The binder covers a two-part surface on its target, a lipocalin-like domain-containing protein from Brachyspira. One part is a largely hydrophobic helix near the N-terminus, and the other is a threonine-rich face of strands bordered by loops containing glycine and methionine.

Target sequence: MKKIITTILALTLLSAFSMSCSKGFNFYDLGGTWVGNGGSFSIDTSAKTINKDNKIYTISGDLPETKAQMLTITFQNVDMGTTLVFTSKTEANGTGDFNGSWTKQ

The binder is a 77-residue minibinder with three helices, and it starts as: SPEAEERAKTLKNLTVTALAIIEFLQNGDLDRAEATARYLEKWVDEAAAKGGYGGILDLFYDFIREAREIVAEERAQ

Here is the predicted structure of the unmutated complex.
């Protein structure tokens, strides 16, 4: 655990030059259409679902209302490596089915 | 330069992926941590093949090794 904390500090410093000094966001700020090299998807914040390629992804776990600088989203009944990580109201990176970078329209 | 911007975007993507792994480890989601580490390693390998990162990719390889050690330790309990 101690070594990984040191590695986290180093990686956080590397990312600091790209970070915005913003008030943060939550899941409910992310509704709408997102586009990237992998195509597009839409977030329905009321249904707590994401639609990509006519497949409905149901979000697993809690969705805090507290504003944050990063939000990691996981899904039910799909490959464990399928994730979306939102770093602002307009930017995300995914793995698995959401592989690549995404920008909100 | 376009090459420098691409490398910066790649480093951001690698870092964000590493932070997600940390969150999974903190929550005890060892399966997601492991699956995500495999994606991170693939992307670090791809970045290494392109070149231009100097020694910074070693930080990500060290991170992946440490993350896998934590998964193994937690599973052994």
């Amino acid at each position: 655990m101690k070594k990984i904390i040191t590695t986290i500090l180093a990686l956080t410093l590397l990312s600091a030059f790209s970070m915005s000094c913003s008030k943060g966001f939550n899941f409910y700020d992310l509704g709408g259409t997102w586009v990237g090299n992998g195509g597009s998807f839409s977030i329905d914040t009321s249904a707590k679902t994401i639609n990509k390629d006519n497949k409905i992804y149901t979000i697993s776990g809690d969705l805090p209302e507290t504003k944050a600088q990063m939000l990691t989203i996981t899904f039910q009944n799909v490959d464990m490596g399928t994730t979306l990580v939102f770093t602002s109201k307009t930017e995300a990176n995914g793995t698995g089915d959401f592989n690549g970078s995404w920008t909100k329209q | 330069s376009p090459e420098a911007e691409e490398r910066a975007k790649t480093l951001k993507n690698l870092t964000v992926t590493a932070l997600a792994i940390i969150e999974f480890l903190q929550n005890g989601d060892l399966d997601r941590a492991e699956a995500t580490a495999r994606y991170l390693e693939k992307w670090v390998d791809e970045a290494a093949a392109k070149g231009g990162y100097g020694g910074i990719l070693d930080l990500f390889y060290d991170f992946i090794r440490e993350a896998r050690e934590i998964v193994a330790e937690e599973r052994a309990q």

All structures and binding outcomes here come from computational prediction, and none has been measured. Each round makes one or more mutations in the template, meaning the best binder so far.

What happens with Y39->D, in helix 2? The mutation is predicted to destabilize the complex greatly, and the template stays. The tyrosine lies against target G81, T95 and G96, whereas the aspartate variant has no reliable placement on the target. Glycines leave backbone exposed for a flat ring to cover, a job that a short, charged side chain probably cannot do.

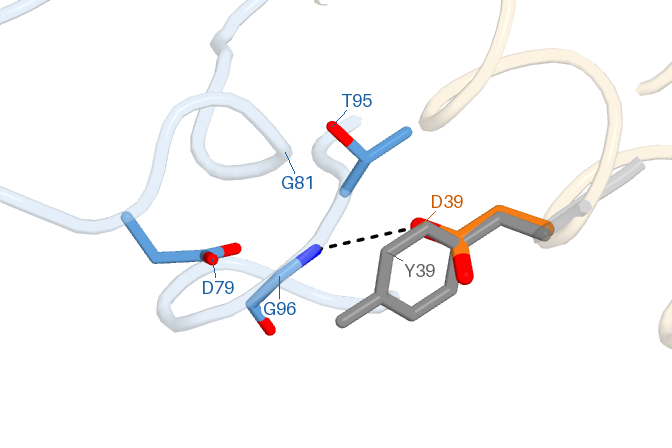
Y39->D near target D79, G81, T95 and G96, with the old side chain gray, the new one orange and target residues blue. The close-ups each come from a single predicted structure, whose polar contacts are dashed; the text counts only contacts that most of the models share.

How does Y39->L fare together with L59->K and E66->Y in helix 3? This variant scores far below the template and is dropped. Besides the ring at 39, it replaces a leucine that grazes target T7, A10 and L11, and a glutamate that rests on target K3 and I4 and hydrogen-bonds to the latter's backbone. No dependable binding arrangement emerges, and the loss cannot be assigned to any one mutation.

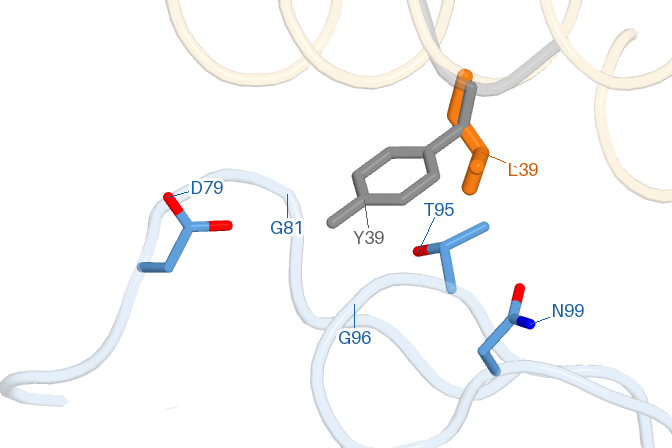
Y39->L, overlaid on the template's pose, near target D79, G81, T95 and G96.

What follows from I56->T, F63->W and E66->R, all in helix 3? Predicted binding is reduced, so the template stands. In it, binder I56 meets target L14, F63 meets target I4 and T7, and E66 meets target K3 and I4. The variant's position is uncertain. Lost hydrophobic surface, a bulkier ring or a positive charge near target K3 could each contribute.

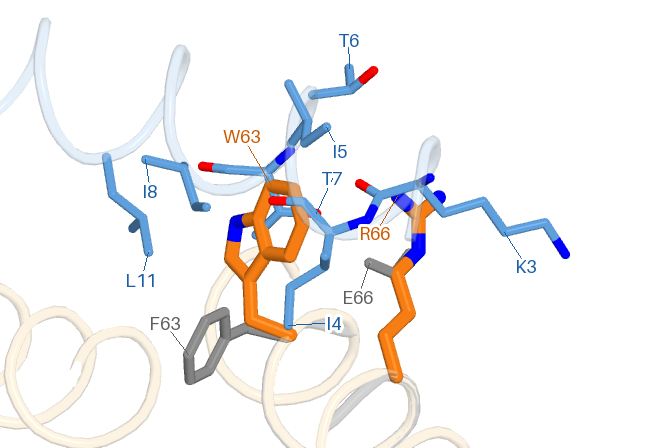
F63->W and E66->R, overlaid on the template's pose, near target K3, I4 and T7.

What does V16->R do in helix 1? It ranks far worse and is discarded. The valine sits against V85 and T87 on the target's strands, and with arginine the binder finds no convincing fit. A long, charged side chain is probably hard to accommodate in this close-packed spot.

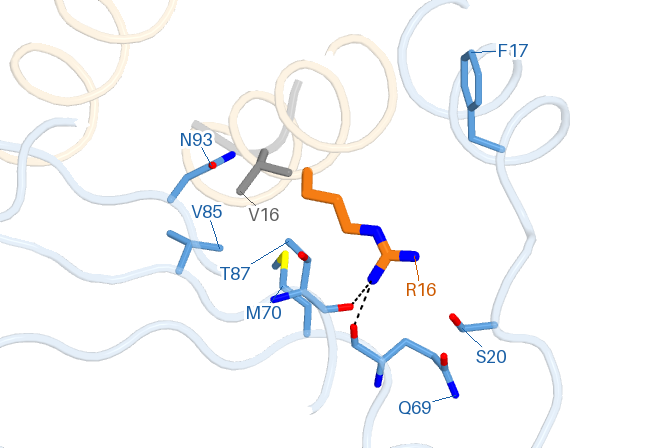
V16->R near target M70, V85, T87 and N93.

How do K9->E and A20->S in helix 1 combine with E66->D? The variant is predicted to bind more weakly and is not kept. Binder K9 has no lasting target contact, A20 brushes target M70, T72 and V85, and E66 reaches target K3 and I4. Added polarity at 20 or shorter reach at 66 might matter, but the new complex is too uncertain to tell.

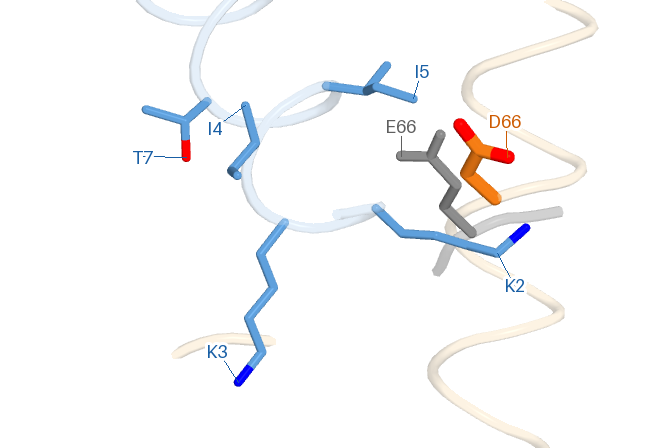
E66->D near target K3, I4 and T7.

What about I70->V, late in helix 3? Predicted binding is essentially unchanged, and the template keeps isoleucine. Packing against target I4 gives way to glancing contact with target M1 and I4, which suggests that the extra methyl group matters little.

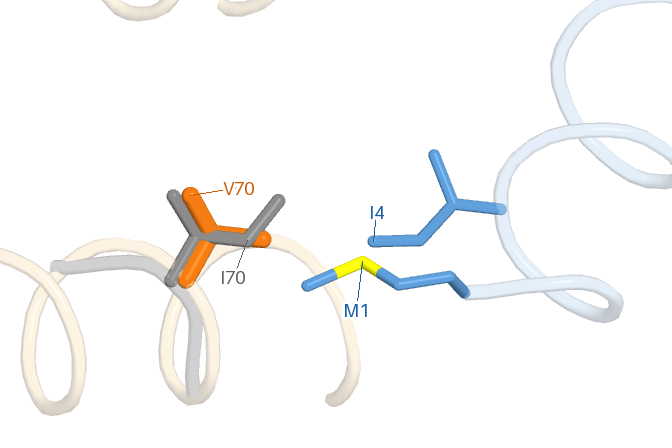
I70->V near target M1 and I4.

Where does R32->L, in helix 2, leave the design? It scores below the template, so arginine stays. The arginine lies along target T74 and M80 and hydrogen-bonds to the backbone of target F75 and M80. Leucine's side chain cannot donate such bonds, which may explain why this variant has no well-defined place on the target.

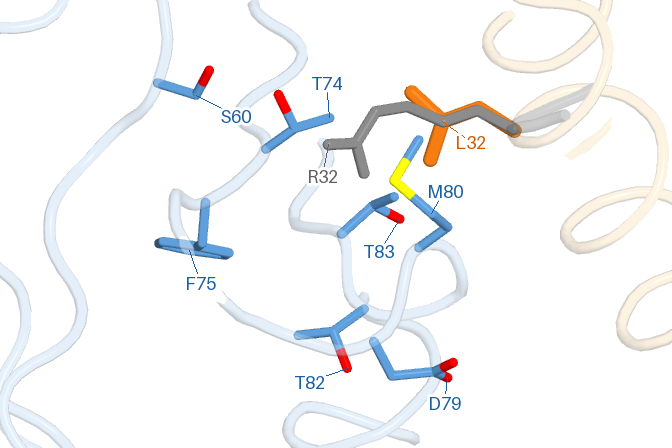
R32->L near target T74, F75 and M80.

What comes of N13->L and L19->F in helix 1, with A67->E in helix 3? The variant ranks about level with the template, which is retained. Position 13 trades a hydrogen bond to target S101 for packing against target N93. Phenylalanine meets target M70 as leucine does, and position 67 gives up a faint contact with target I4. These changes may each be minor, or they may offset one another.

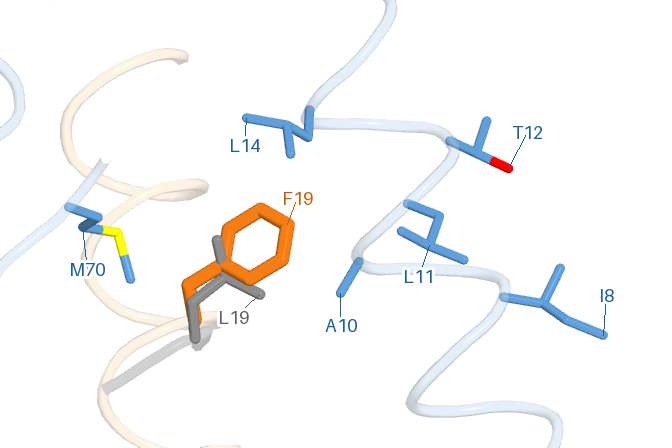
L19->F near target I8, L11, L14 and M70.

How does the complex respond to F60->Y in helix 3? Its predicted stability is about the same, and phenylalanine stays. Either ring rests against target L11, so the added hydroxyl seems to be tolerated without contributing.

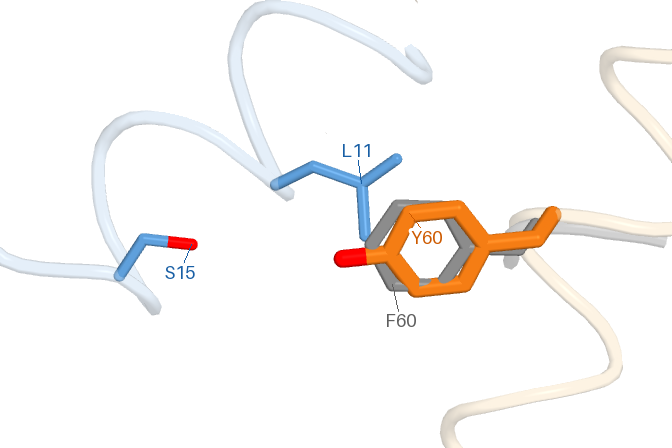
F60->Y near target L11 and S15.

What happens when V16->T in helix 1 accompanies W43->N in helix 2? Predicted binding is greatly improved, and this variant becomes the template. Threonine, close to valine in size, keeps the contact with target V85 and meets target N93 in place of T87. At 43, a large ring against target T95 becomes a small amide that just reaches target N99.

The binder also shifts on the target, with Y39 gaining a hydrogen bond to target D79 and E66 gaining contact with target I5. Less bulk and more polarity may let it settle better on the polar strands, but neither mutation can be credited alone.

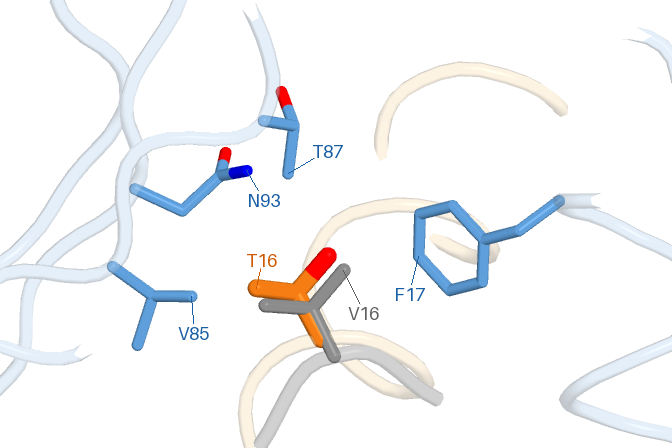
V16->T near target V85, T87 and N93.

What is the effect of T36->G in helix 2? The variant scores about the same as the template and is not adopted. The threonine only skims target M80, G81, T83 and T95, and glycine makes no persistent contact. Binder F24 also loses contact with target T83, and R32 loses its bond to the backbone of target M80, apparently at little net cost.

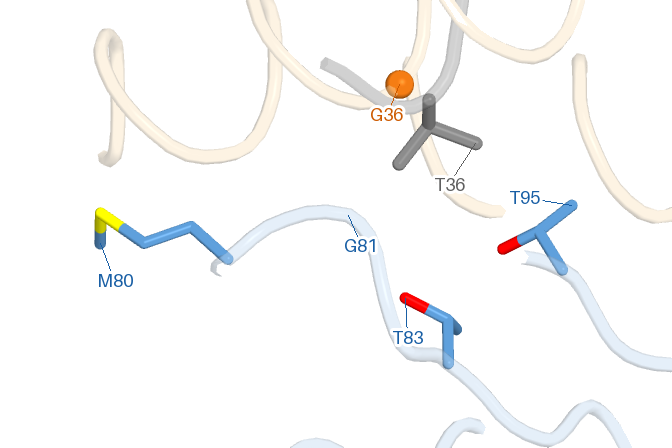
T36->G near target M80, G81, T83 and T95.

And what of T36->V, at the same site? It is predicted to stabilize the complex and joins the template. Swapping the hydroxyl for a methyl turns light contact into packing against target G81. Together with the glycine result, this suggests that threonine adds little here, while a nonpolar branch fits the loop more snugly. The gain comes even though binder R32 loses its bond to the backbone of target F75, and binder F63 and E66 lose contact with target L9 and I5, respectively.

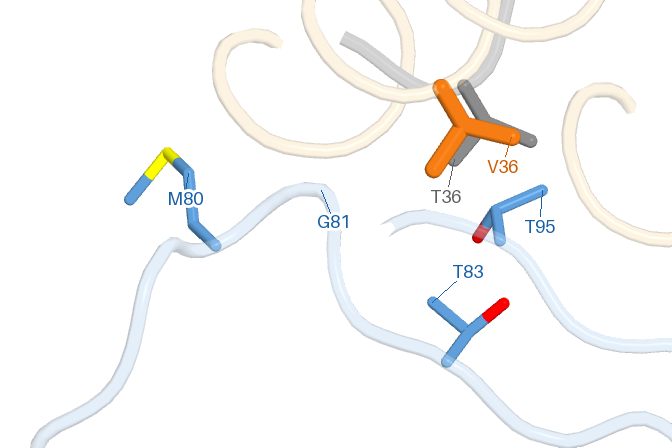
T36->V near target M80, G81, T83 and T95.

How does N43->Q, in helix 2, compare? It ranks worse, so asparagine is kept. Both amides hydrogen-bond to target N99, and binder I22 even gains contact with target T6, so the contacts do not explain the decline. One possibility is that the longer, more flexible side chain costs more to hold in place.

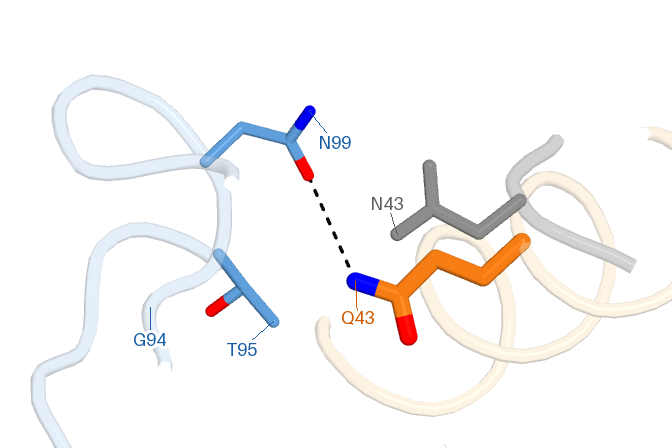
N43->Q near target G94, T95 and N99.

What do T17->I and Q26->E in helix 1 bring alongside E66->D? Predicted binding holds roughly steady, and the template is unchanged. Position 17 exchanges a hydrogen bond to target N93 for packing against target T95, while neither residue at 26 engages the target consistently. The shorter acid at 66 keeps target I4 but loses target K3. Binder N13 also replaces its backbone hydrogen bond to target N93 with another bond to that residue.

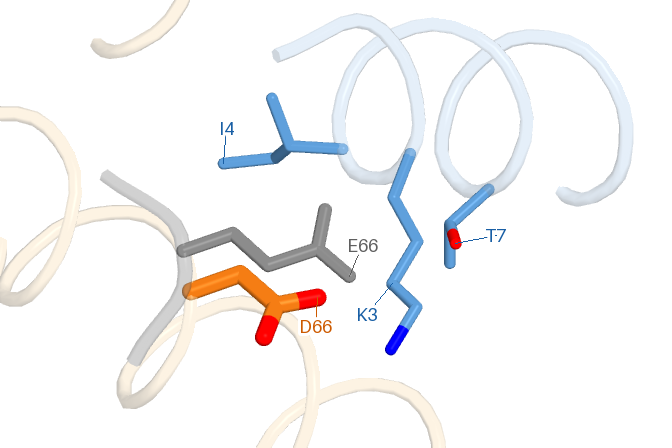
E66->D near target K3, I4 and T7.

What if T17->I comes instead with A8->E and N13->S, all in helix 1? This variant is predicted to bind more tightly, and all three mutations enter the template. Position 8 has no stable target contact before or after. The asparagine at 13 touches target N93, makes a backbone hydrogen bond to it and also bonds to target S101, whereas serine simply hydrogen-bonds to N93. Isoleucine at 17 again leaves target N93 for T95.

Serine may satisfy target N93 while isoleucine covers the neighbouring surface. Since T17->I also appears in a neutral round, its companions seem to matter, but no variant isolates their contributions.

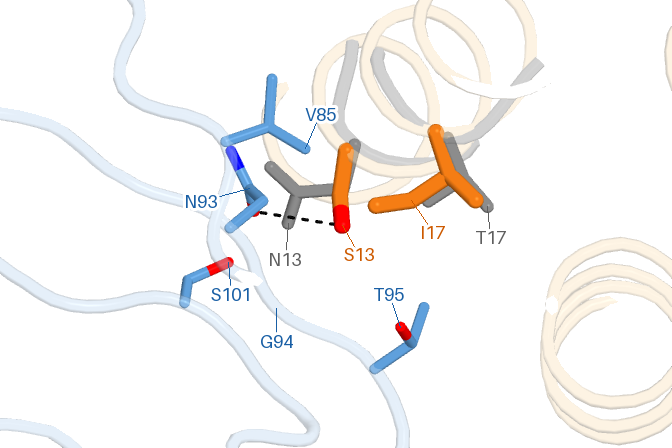
N13->S and T17->I near target N93, G94, T95 and S101.

What does Y39->H do in helix 2? It ranks on a par with the template, and tyrosine remains. Histidine still covers target G81 and T95 but lacks the contact with target G96 and the bond to target D79. Elsewhere, binder S13 and I17 gain packing against target N93 and G94, respectively, while F24 loses target T83. Given the poor results with aspartate and the leucine-containing variant on the starting template, a flat ring may be the important feature.

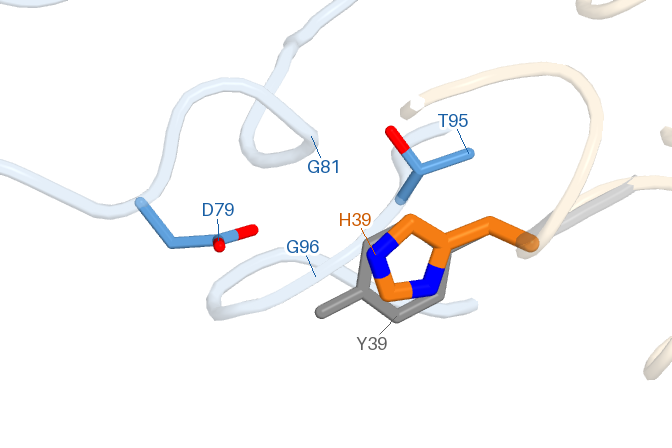
Y39->H near target D79, G81, T95 and G96.

The best design overall carries A8->E, N13->S, V16->T, T17->I, T36->V and W43->N. It ranks far better than the start, and its interface is predicted with confidence.

Final sequence: SPEAEEREKTLKSLTTIALAIIEFLQNGDLDRAEAVARYLEKNVDEAAAKGGYGGILDLFYDFIREAREIVAEERAQ

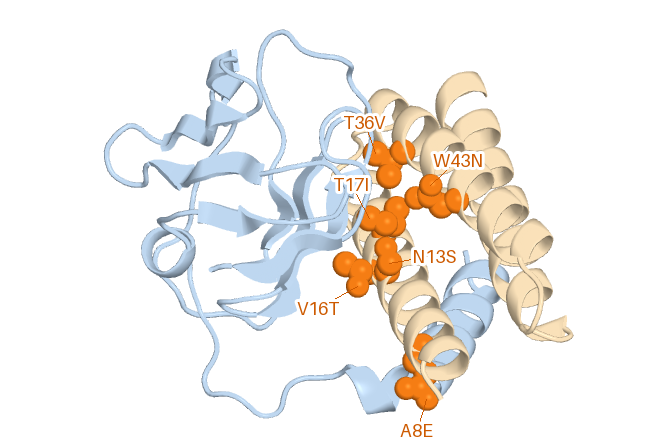
The final complex, with the target pale blue, the binder pale orange and the side chains that differ from the start shown as orange spheres.

On the target's strands, the predictions favor compact polar side chains mixed with hydrophobic ones. In binder helix 1, S13 bonds to target N93, T16 fits against target V85 and T87, and I17 covers target T95, although their support comes from combined mutations. Around them, binder K12 forms a salt bridge with target E91, L19 meets target M70, E23 bonds to target T72, and F24 lies across target T72, T74 and T83.

Along the target's loops, the predictions favor a hydrogen-bonding arginine at binder position 32, valine at 36 against target G81, an aromatic ring at 39 over target G81 and T95, and asparagine rather than glutamine at 43. Binder helix 3 meets the target's helix through E66 and I70, and it tolerates conservative mutations at 60 and 70. The single changes that the predictions most disfavor are arginine at 16 and aspartate at 39, both of which put a charge where the binder packs against the target.